# Tuning a nanobody against a PsiF family protein

The target is a PsiF family protein from Pseudomonadota: MLAMLASAPSNAATPQQEKMKTCNADATAQSLTGDMRKAFMRKCLKAKPATQQDKMKTCNADASAQTLKGDERKAYMSDCLKKK

The starting binder is a nanobody (VHH): QVQLVESGGGSVQAGGSLRLSCAASGTTGLIKGMGWFRQAPGKEREGVAALIGEGADAYYADSVKGRFTVSLDNAKNTVYLQMNSLKPEDTALYYCAATLRVRGSSGGAELRMYWGQGTQVTVSA

A model of the two together, with the target as the first chain:
């Protein structure tokens, strides 16, 4: 029994719907349109979800490249790890 | 500050080849993507070819598939565009672009695009 049938007042986004939102946001942020956007979306939607270990590696590399330390790094890492 | 420096543009006859280079320096974050856009007179800027993501997957506009190849030298933060079998329709100002994940003004992560000044490619019949 899915929890969204029992208690939620509205539909919850499925994992595929969340993936679509993330891929679209990434395509837009990179100014992709037309054929390139279509190709990007096709690959992005097929991509396996990043593991938490993968996300940790990427977020740490980003923070280090920006020379973030202390509280600034903690805030950045918290936000980065929340994103797909 | 992030700087993108293009080189390799010029004039060639149809059927010829050119290789564009774009070196990124002053990066303040991990490069998420690098690639090439172009704008011909009177037309909107359009994407040409790019390498995106950790696997550096290549993406191409249909009009250049099979003729252009994008590649990256990670050690130099330099992206290349090999342009073969050039056509007059390829005439445009070619811009290098890079997308970085950076710390935004709110302190959180955001994607930001950076652009080079452009290098002219002219293909004569």
């Amino acid at each position: 029994m899915l929890a969204m049938l029992a208690s939620a007042p509205s539909n919850a986004a499925t994992p595929q719907q969340e993936k679509m939102k993330t891929c679209n946001a990434d395509a837009t942020a990179q100014s992709l349109t037309g054929d390139m956007r279509k190709a990007f979306m096709r690959k992005c939607l097929k991509a396996k979800p990043a593991t938490q270990q993968d996300k940790m590696k990427t977020c740490n590399a980003d923070a280090s490249a920006q020379t973030l330390k202390g509280d600034e790094r903690k805030a950045y890492m918290s936000d980065c790890l929340k994103k797909k | 500050q992030v700087q993108l420096v293009e080189s390799g543009g010029g004039s060639v006859q149809a059927g010829g080849s050119l290789r564009l280079s774009c070196a990124a320096s002053g990066t303040t974050g991990l490069i998420k993507g690098m690639g090439w856009f172009r704008q011909a007179p009177g037309k909107e800027r359009e994407g040409v070819a790019a390498l995106i993501g950790e696997g550096a997957d290549a993406y191409y506009a249909d009009s250049v598939k099979g003729r252009f190849t994008v590649s990256l030298d990670n050690a130099k933060n330099t992206v290349y565009l090999q342009m073969n079998s050039l056509k007059p329709e390829d005439t445009a100002l070619y811009y290098c672009a890079a997308t970085l994940r950076v710390r935004g003004s709110s302190g959180g992560a955001e994607l930001r695009m950076y652009w080079g000044q452009g290098t002219q490619v002219t293909v004569s019949a």

The site is mostly helical. The binder's CDR2 loop covers a nonpolar patch around target Leu32 and Phe40, beside Lys43. CDR3 stretches from target Ala29 to Tyr76 and its acidic neighbours, while CDR1 sits by target Asp62. Numbering runs sequentially along each chain, without an antibody scheme.

Every structure and every verdict on binding here comes from computation, with no experiment behind it. Each step applies mutations to the best design so far, called the reference.

## Step 1

The combination p.Thr28Trp/p.Ala58Tyr/p.Gly108Arg is predicted to be tolerated, ranking about level with the start, which remains the reference. In CDR3, Arg108 rests against target Asp79, which glycine only grazed. However, Tyr58 loses alanine's backbone hydrogen bond to target Lys43, and Trp28 finds no steady partner. These gains and losses may offset each other.

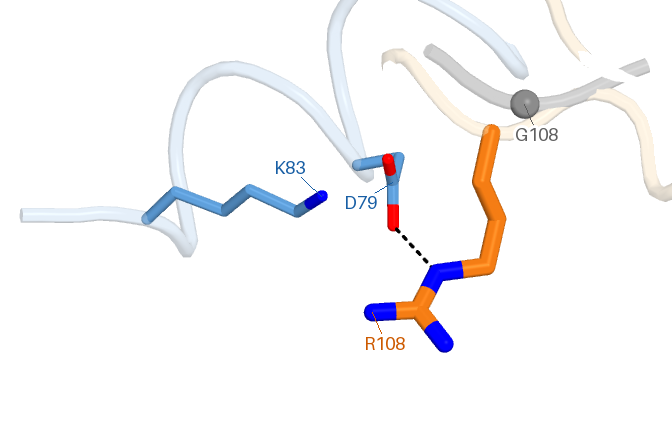
The p.Gly108Arg mutation, with the old residue in gray, the new in orange, and target Asp79 and Lys83 in blue. Throughout, dashed lines are the polar contacts of just the one model drawn; some don't hold up in repeat predictions, and the text doesn't count them.

## Step 2

With p.Leu30Glu/p.Ile52Gln, the design ranks lower. In the reference, Leu30 lies against target Asp62, and Ile52 nestles among target Gln30, Leu32 and Phe40. The variant cannot be placed reliably, so its contacts are unknown. Glutamate may repel the aspartate, while glutamine would bring a polar amide into a largely greasy patch.

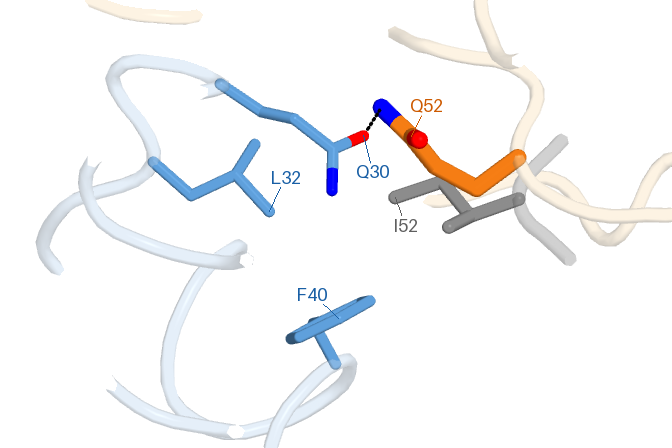
The p.Ile52Gln mutation beside target Gln30, Leu32 and Phe40.

## Step 3

The set p.Leu30Ile/p.Tyr59Arg/p.Leu111Phe is predicted to destabilize the complex greatly, and no dependable structure emerges. Tyr59 in CDR2 had covered target Ala39, Phe40 and Lys43, so arginine would replace an aromatic ring with a positive charge beside a lysine. Reshaping the leucines that meet target Asp62 and Ala29 could also contribute.

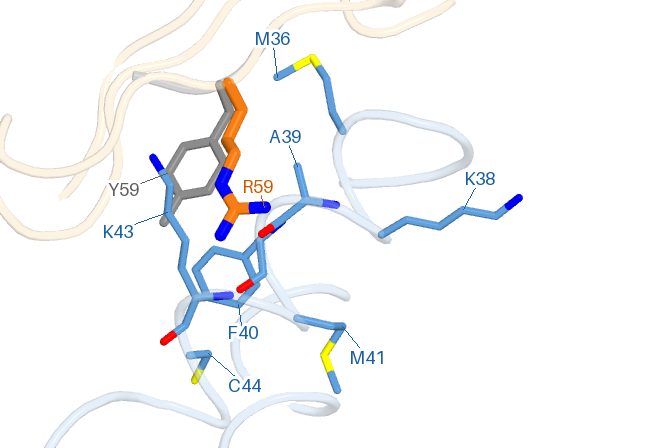
The p.Tyr59Arg mutation, laid onto the reference pose, near target Met36, Ala39, Phe40 and Lys43.

## Step 4

A nanobody carrying p.Thr28Gln/p.Tyr59Trp/p.Arg101Asn is expected to be a weaker binder. Its position on the target is uncertain, but neutral asparagine cannot reproduce the salt bridge from Arg101 in CDR3 to target Asp62. Tryptophan may also be too bulky for Tyr59's place, whereas Thr28 had little contact to lose.

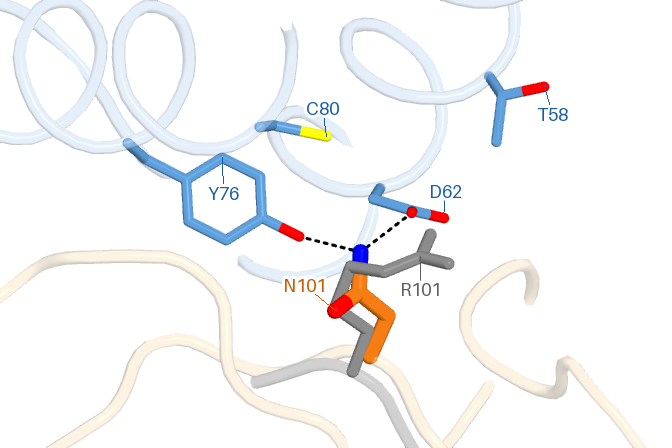
The p.Arg101Asn mutation with target Thr58, Asp62, Tyr76 and Cys80.

## Step 5

Together, p.Ala50Met/p.Gly55Asp/p.Ala109Pro are predicted to stabilize the complex, and this design becomes the reference. Ala109 in CDR3 had touched target Tyr76 and made backbone hydrogen bonds to Asp79 and Lys83. Proline gives up those bonds but fits its ring against all three residues and Cys80, and may also stiffen the loop.

In CDR2, Met50 reaches target Met36, which alanine only brushed. Asp55 has no steady partner, though nearby binder Asp57 gains a salt bridge to target Lys43. No one mutation can take the credit.

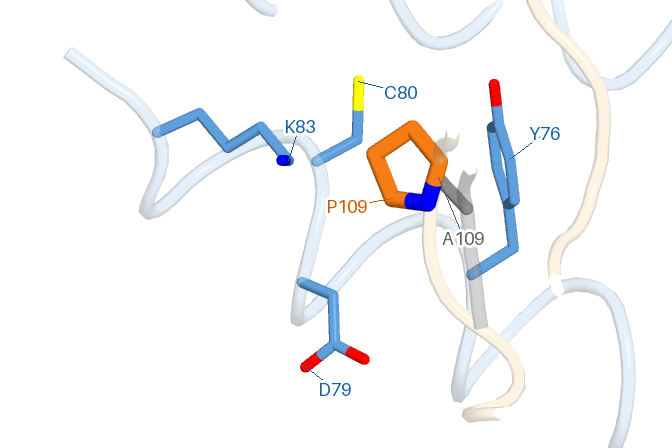
The p.Ala109Pro mutation with target Tyr76, Asp79, Cys80 and Lys83.

## Step 6

The pair p.Tyr59Phe/p.Pro109Asn is predicted to be damaging. Without its hydroxyl, the ring at binder position 59 keeps target Ala39 and Phe40 but loses Met36, which tyrosine reaches in the current reference. Of proline's partners, Asn109 retains only target Tyr76. Thinner packing in both places is a plausible cause.

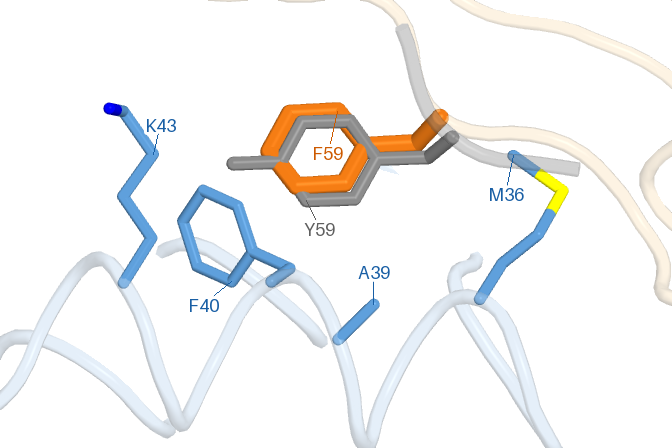
The p.Tyr59Phe mutation near target Met36, Ala39, Phe40 and Lys43.

## Step 7

After p.Ile52Val/p.Glu54Asp/p.Pro109Ala, the design ranks far lower and has no trustworthy binding geometry. Each mutation trims a side chain. Valine probably fills less of the space by target Leu32 and Phe40, and alanine lacks the ring that met target Cys80. Glu54 had only skimmed target Thr58. Even conservative changes can apparently add up.

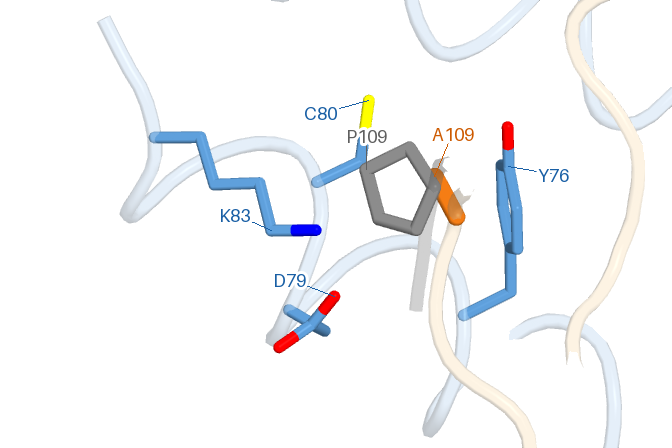
The p.Pro109Ala mutation beside target Tyr76, Asp79, Cys80 and Lys83.

## Step 8

Introducing p.Glu54Ser/p.Ala56Gly/p.Arg103Pro is predicted to destabilize the complex. Arg103 in CDR3 uses its whole length: its backbone bonds to target Gln66, its side chain lies along Leu68 and Tyr76, and its charge pairs with Glu72. Proline merely rests on target Gln66. This seems the likeliest cause, since the two CDR2 positions had little or no contact.

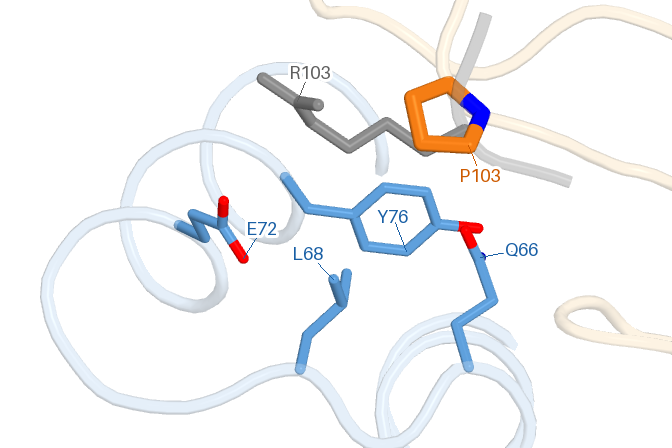
The p.Arg103Pro mutation with target Gln66, Leu68, Glu72 and Tyr76.

## Step 9

The variant p.Ile52Asn/p.Arg101Leu/p.Gly107Tyr is expected to be a much weaker binder. With no convincing model of the complex, only the old contacts offer clues. Leu101 cannot form the salt bridge to target Asp62, Asn52 would put a polar group by target Phe40, and Tyr107 adds bulk where glycine skirted a target helix.

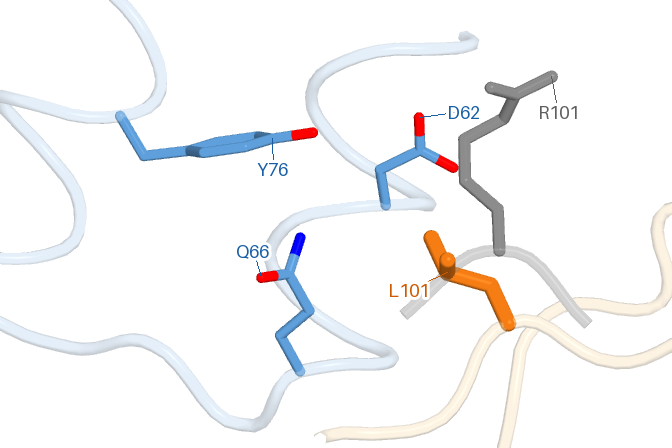
The p.Arg101Leu mutation near target Asp62, Gln66 and Tyr76.

## Step 10

Combining p.Thr28Gln/p.Gly108Tyr/p.Met113Thr gives a design that ranks lower. Met113 in CDR3 had lain across target Gln30 and Ser31, whereas the shorter threonine hydrogen-bonds to the Ala29 backbone. Gln28 stays peripheral. Tyr108 gains contact with target Asp79, but binder Arg103 and Pro109 both lose some packing, which may outweigh the additions.

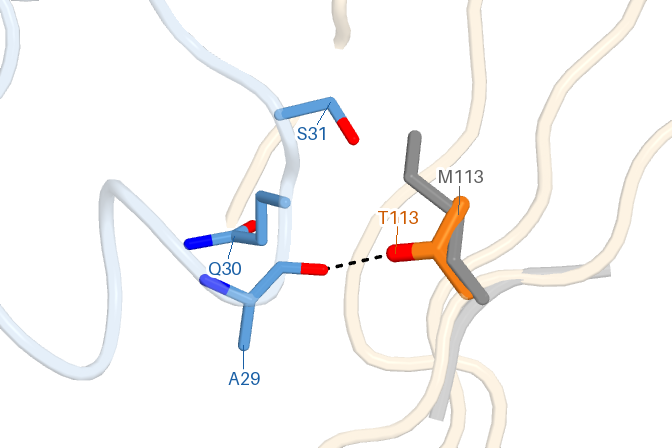
The p.Met113Thr mutation beside target Ala29, Gln30 and Ser31.

## Step 11

The mutations p.Thr28His/p.Val102Ser/p.Pro109Val are predicted to be damaging. Val109 preserves much of proline's packing and adds a backbone hydrogen bond to target Lys83, but lets go of Asp79. Ser102 loses valine's light contacts, and His28 changes little. Binder Arg103 also stops packing against target Glu72 and Tyr76, suggesting that CDR3 sits less snugly.

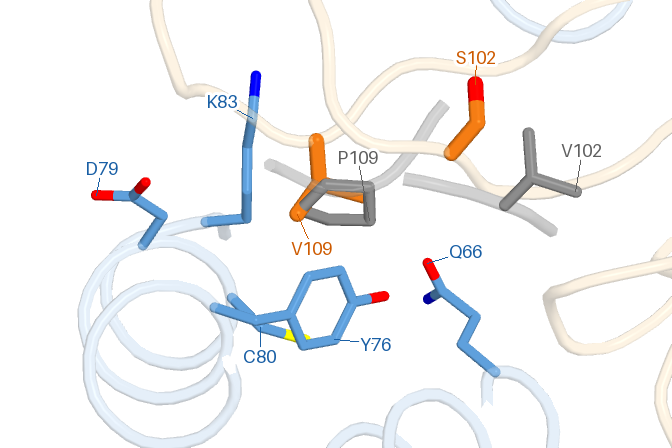
The p.Pro109Val/p.Val102Ser mutations with target Gln66, Tyr76, Asp79, Cys80 and Lys83.

## Step 12

The set p.Gly29Asn/p.Met50Ala/p.Met113Arg is predicted to be advantageous and is carried forward as the reference. Arg113 keeps methionine's contact with target Gln30 and hydrogen-bonds to that residue's backbone and to Ser31, plausibly a good match for this polar spot. Binder Thr99 gains a bond to the target Ala29 backbone.

Asn29 in CDR1 makes only glancing contact, though its neighbour Leu30 shifts onto target Asp62 and Gln66. Restoring Ala50 gives up packing against target Met36, so that contact appears dispensable here.

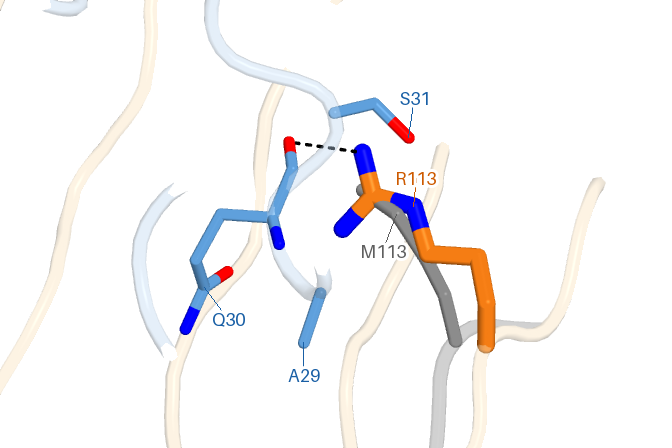
The p.Met113Arg mutation with target Ala29, Gln30 and Ser31.

## Step 13

With p.Thr27Tyr/p.Gly33His/p.Arg113Ser, the nanobody is expected to be a weaker binder. Ser113 trades arginine's contacts for a hydrogen bond to the target Ala29 backbone, echoing threonine in step 10. His33 leans on target Gln30, but binder Thr99 loses its hydrogen bonds there and at Ala29, and Tyr27 finds no lasting contact. Short side chains at 113 may cover too little surface.

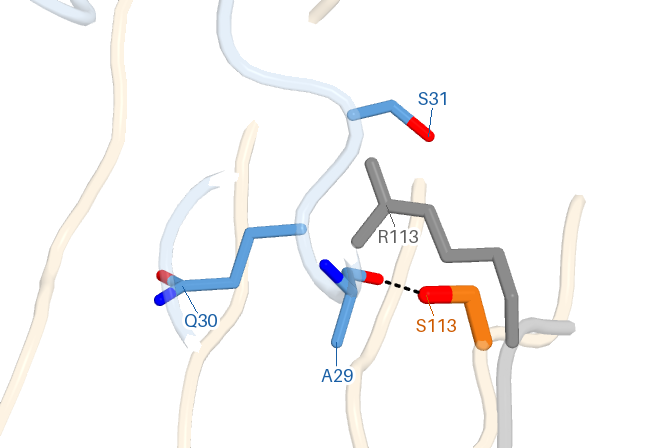
The p.Arg113Ser mutation near target Ala29, Gln30 and Ser31.

## Step 14

The design with p.Asp57Trp/p.Arg113Met ranks higher and becomes the reference. Trp57 lies against target Lys43, and although aspartate's salt bridge goes, binder Asp55 now supplies one. The lysine thus has an aromatic surface for its hydrocarbon stem and an acid for its charged tip, a likely benefit.

The returning Met113 exchanges arginine's hydrogen bonds for packing against target Ala29 and Gln30, and binder Tyr59 regains target Met36. The two mutations' shares cannot be separated.

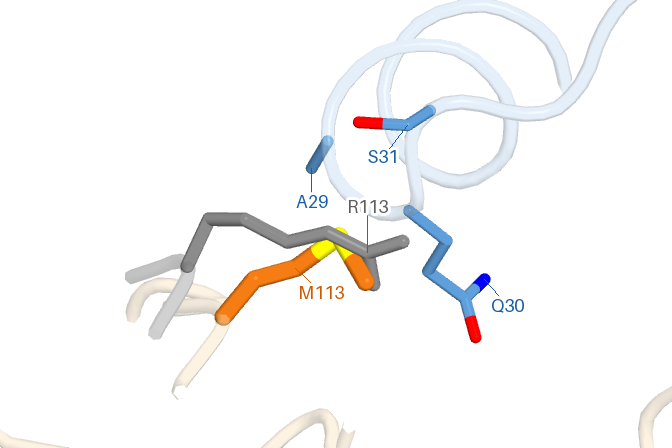
The p.Arg113Met mutation beside target Ala29, Gln30 and Ser31.

## Step 15

Applying p.Lys32Ser/p.Arg103Asn/p.Gly108Ala is predicted to destabilize the complex severely. Ser32 loses the salt bridge that lysine makes from CDR1 to target Asp62. Asn103 keeps only target Tyr76, giving up Gln66, Leu68 and the Glu72 salt bridge, while Ala108 has no steady contact. Removing positive charges opposite this acidic face probably explains much of the drop.

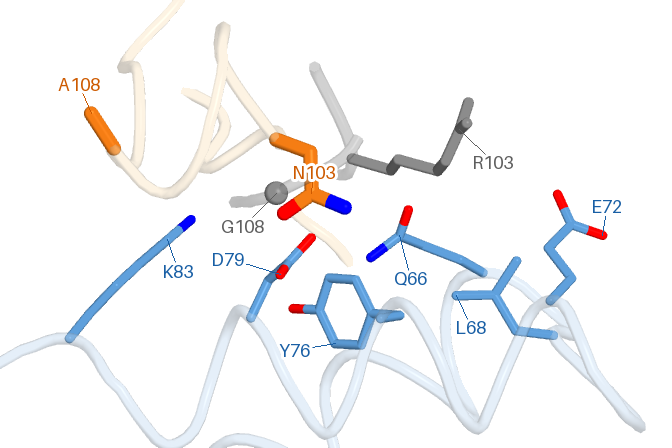
The p.Arg103Asn/p.Gly108Ala mutations with target Gln66, Leu68, Glu72, Tyr76, Asp79 and Lys83.

## Step 16

The pair p.Ile52Leu/p.Leu111Phe is predicted to be highly damaging. Leu52 matches isoleucine in size but branches differently, keeping target Phe40 while losing Gln30 and Leu32. Phe111 meets target Asp26, Ala29 and Gln30 just as leucine did, yet binder Met113 loses target Ala29 and framework contacts shift. Shape seems to matter here beyond hydrophobicity alone.

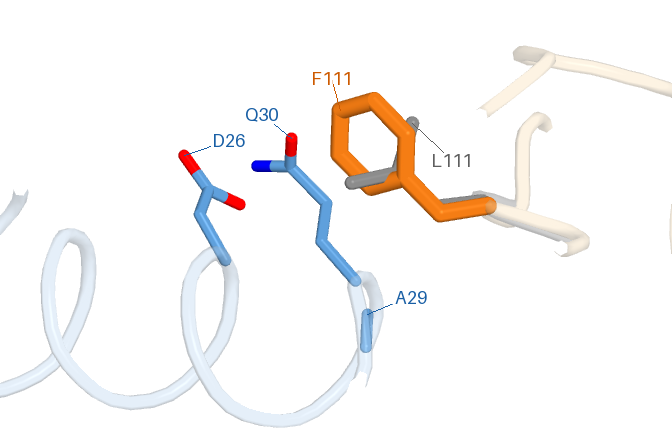
The p.Leu111Phe mutation near target Asp26, Ala29 and Gln30.

## Step 17

With p.Trp57Asp/p.Pro109Ser, the design ranks far lower. Asp57 recovers its salt bridge to target Lys43, but Asp55 loses its own. Ser109 keeps target Tyr76 and hydrogen-bonds to Asp79 and Lys83 in place of proline's broader packing. The polar bonds appear to be poor compensation for the two lost rings.

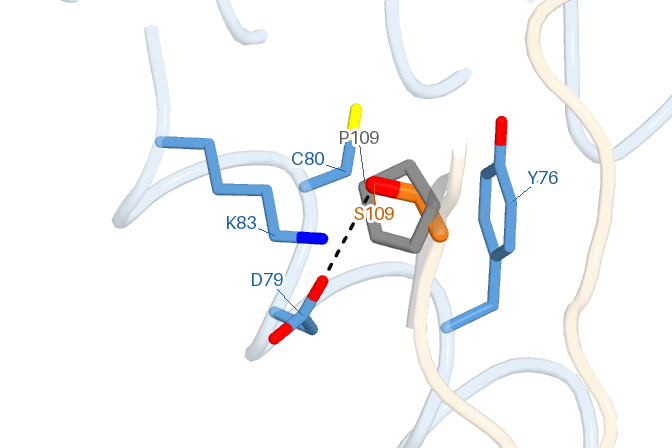
The p.Pro109Ser mutation with target Tyr76, Asp79, Cys80 and Lys83.

## Step 18

The variant p.Leu30Asn/p.Gly108Arg is expected to be a weaker binder. Asn30 holds target Asp62 and Ala65 but loses Gln66, while Arg108 again reaches target Asp79. Other contacts are gained too, so the contacts do not readily explain the result. Since Arg108 was part of a tolerated set in step 1, suspicion falls on the loss of leucine's nonpolar surface.

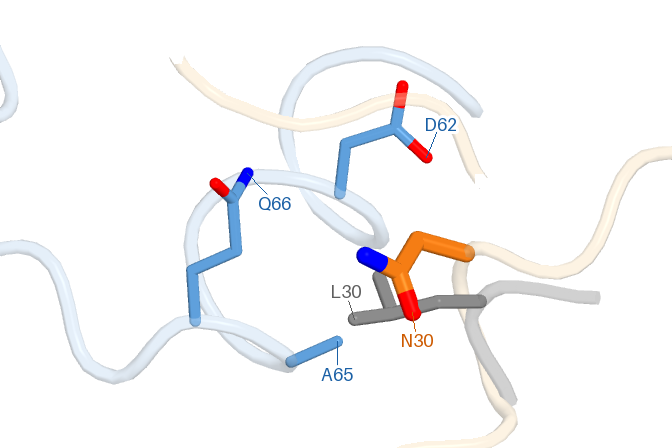
The p.Leu30Asn mutation beside target Asp62, Ala65 and Gln66.

## The resulting design

The best design overall comes from step 14: QVQLVESGGGSVQAGGSLRLSCAASGTTNLIKGMGWFRQAPGKEREGVAALIGEDAWAYYADSVKGRFTVSLDNAKNTVYLQMNSLKPEDTALYYCAATLRVRGSSGGPELRMYWGQGTQVTVSA

It carries p.Gly29Asn/p.Gly55Asp/p.Asp57Trp/p.Ala109Pro, with positions 50 and 113 back at their original residues. It ranks far higher than the start, and its interface is predicted with confidence.

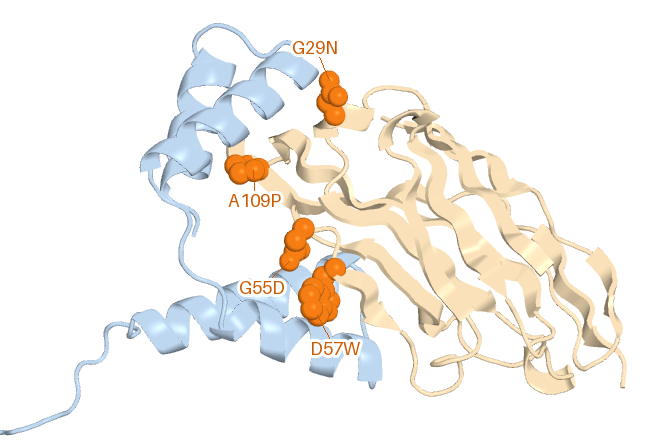
The whole final complex, with the target in pale blue, the binder in pale orange, and side chains that differ from the start as orange spheres.

## What this target wants from a binder

Because mutations always came in groups, preferences at single positions are inferences. The predictions favor closely fitted nonpolar side chains: Ile52 against target Leu32 and Phe40, Tyr59 over target Met36, Ala39 and Phe40, and Pro109 against the target stretch from Tyr76 to Lys83. Binder Leu30 and Leu111 extend this packing, and position 113 does best with a long side chain, methionine or arginine.

They also favor complementary charge, with binder Lys32 and Arg101 facing target Asp62, and binder Arg103 facing target Glu72. Target Lys43 appears well served by an acid at binder position 55 alongside tryptophan at 57.

The predictions argue against removing those positive charges, reshaping Ile52 or making it polar, replacing Pro109, and shortening residue 113. Extra bulk at binder positions 28 and 108 brings no evident benefit, and designs that trade broad packing for a small residue's hydrogen bond consistently rank lower.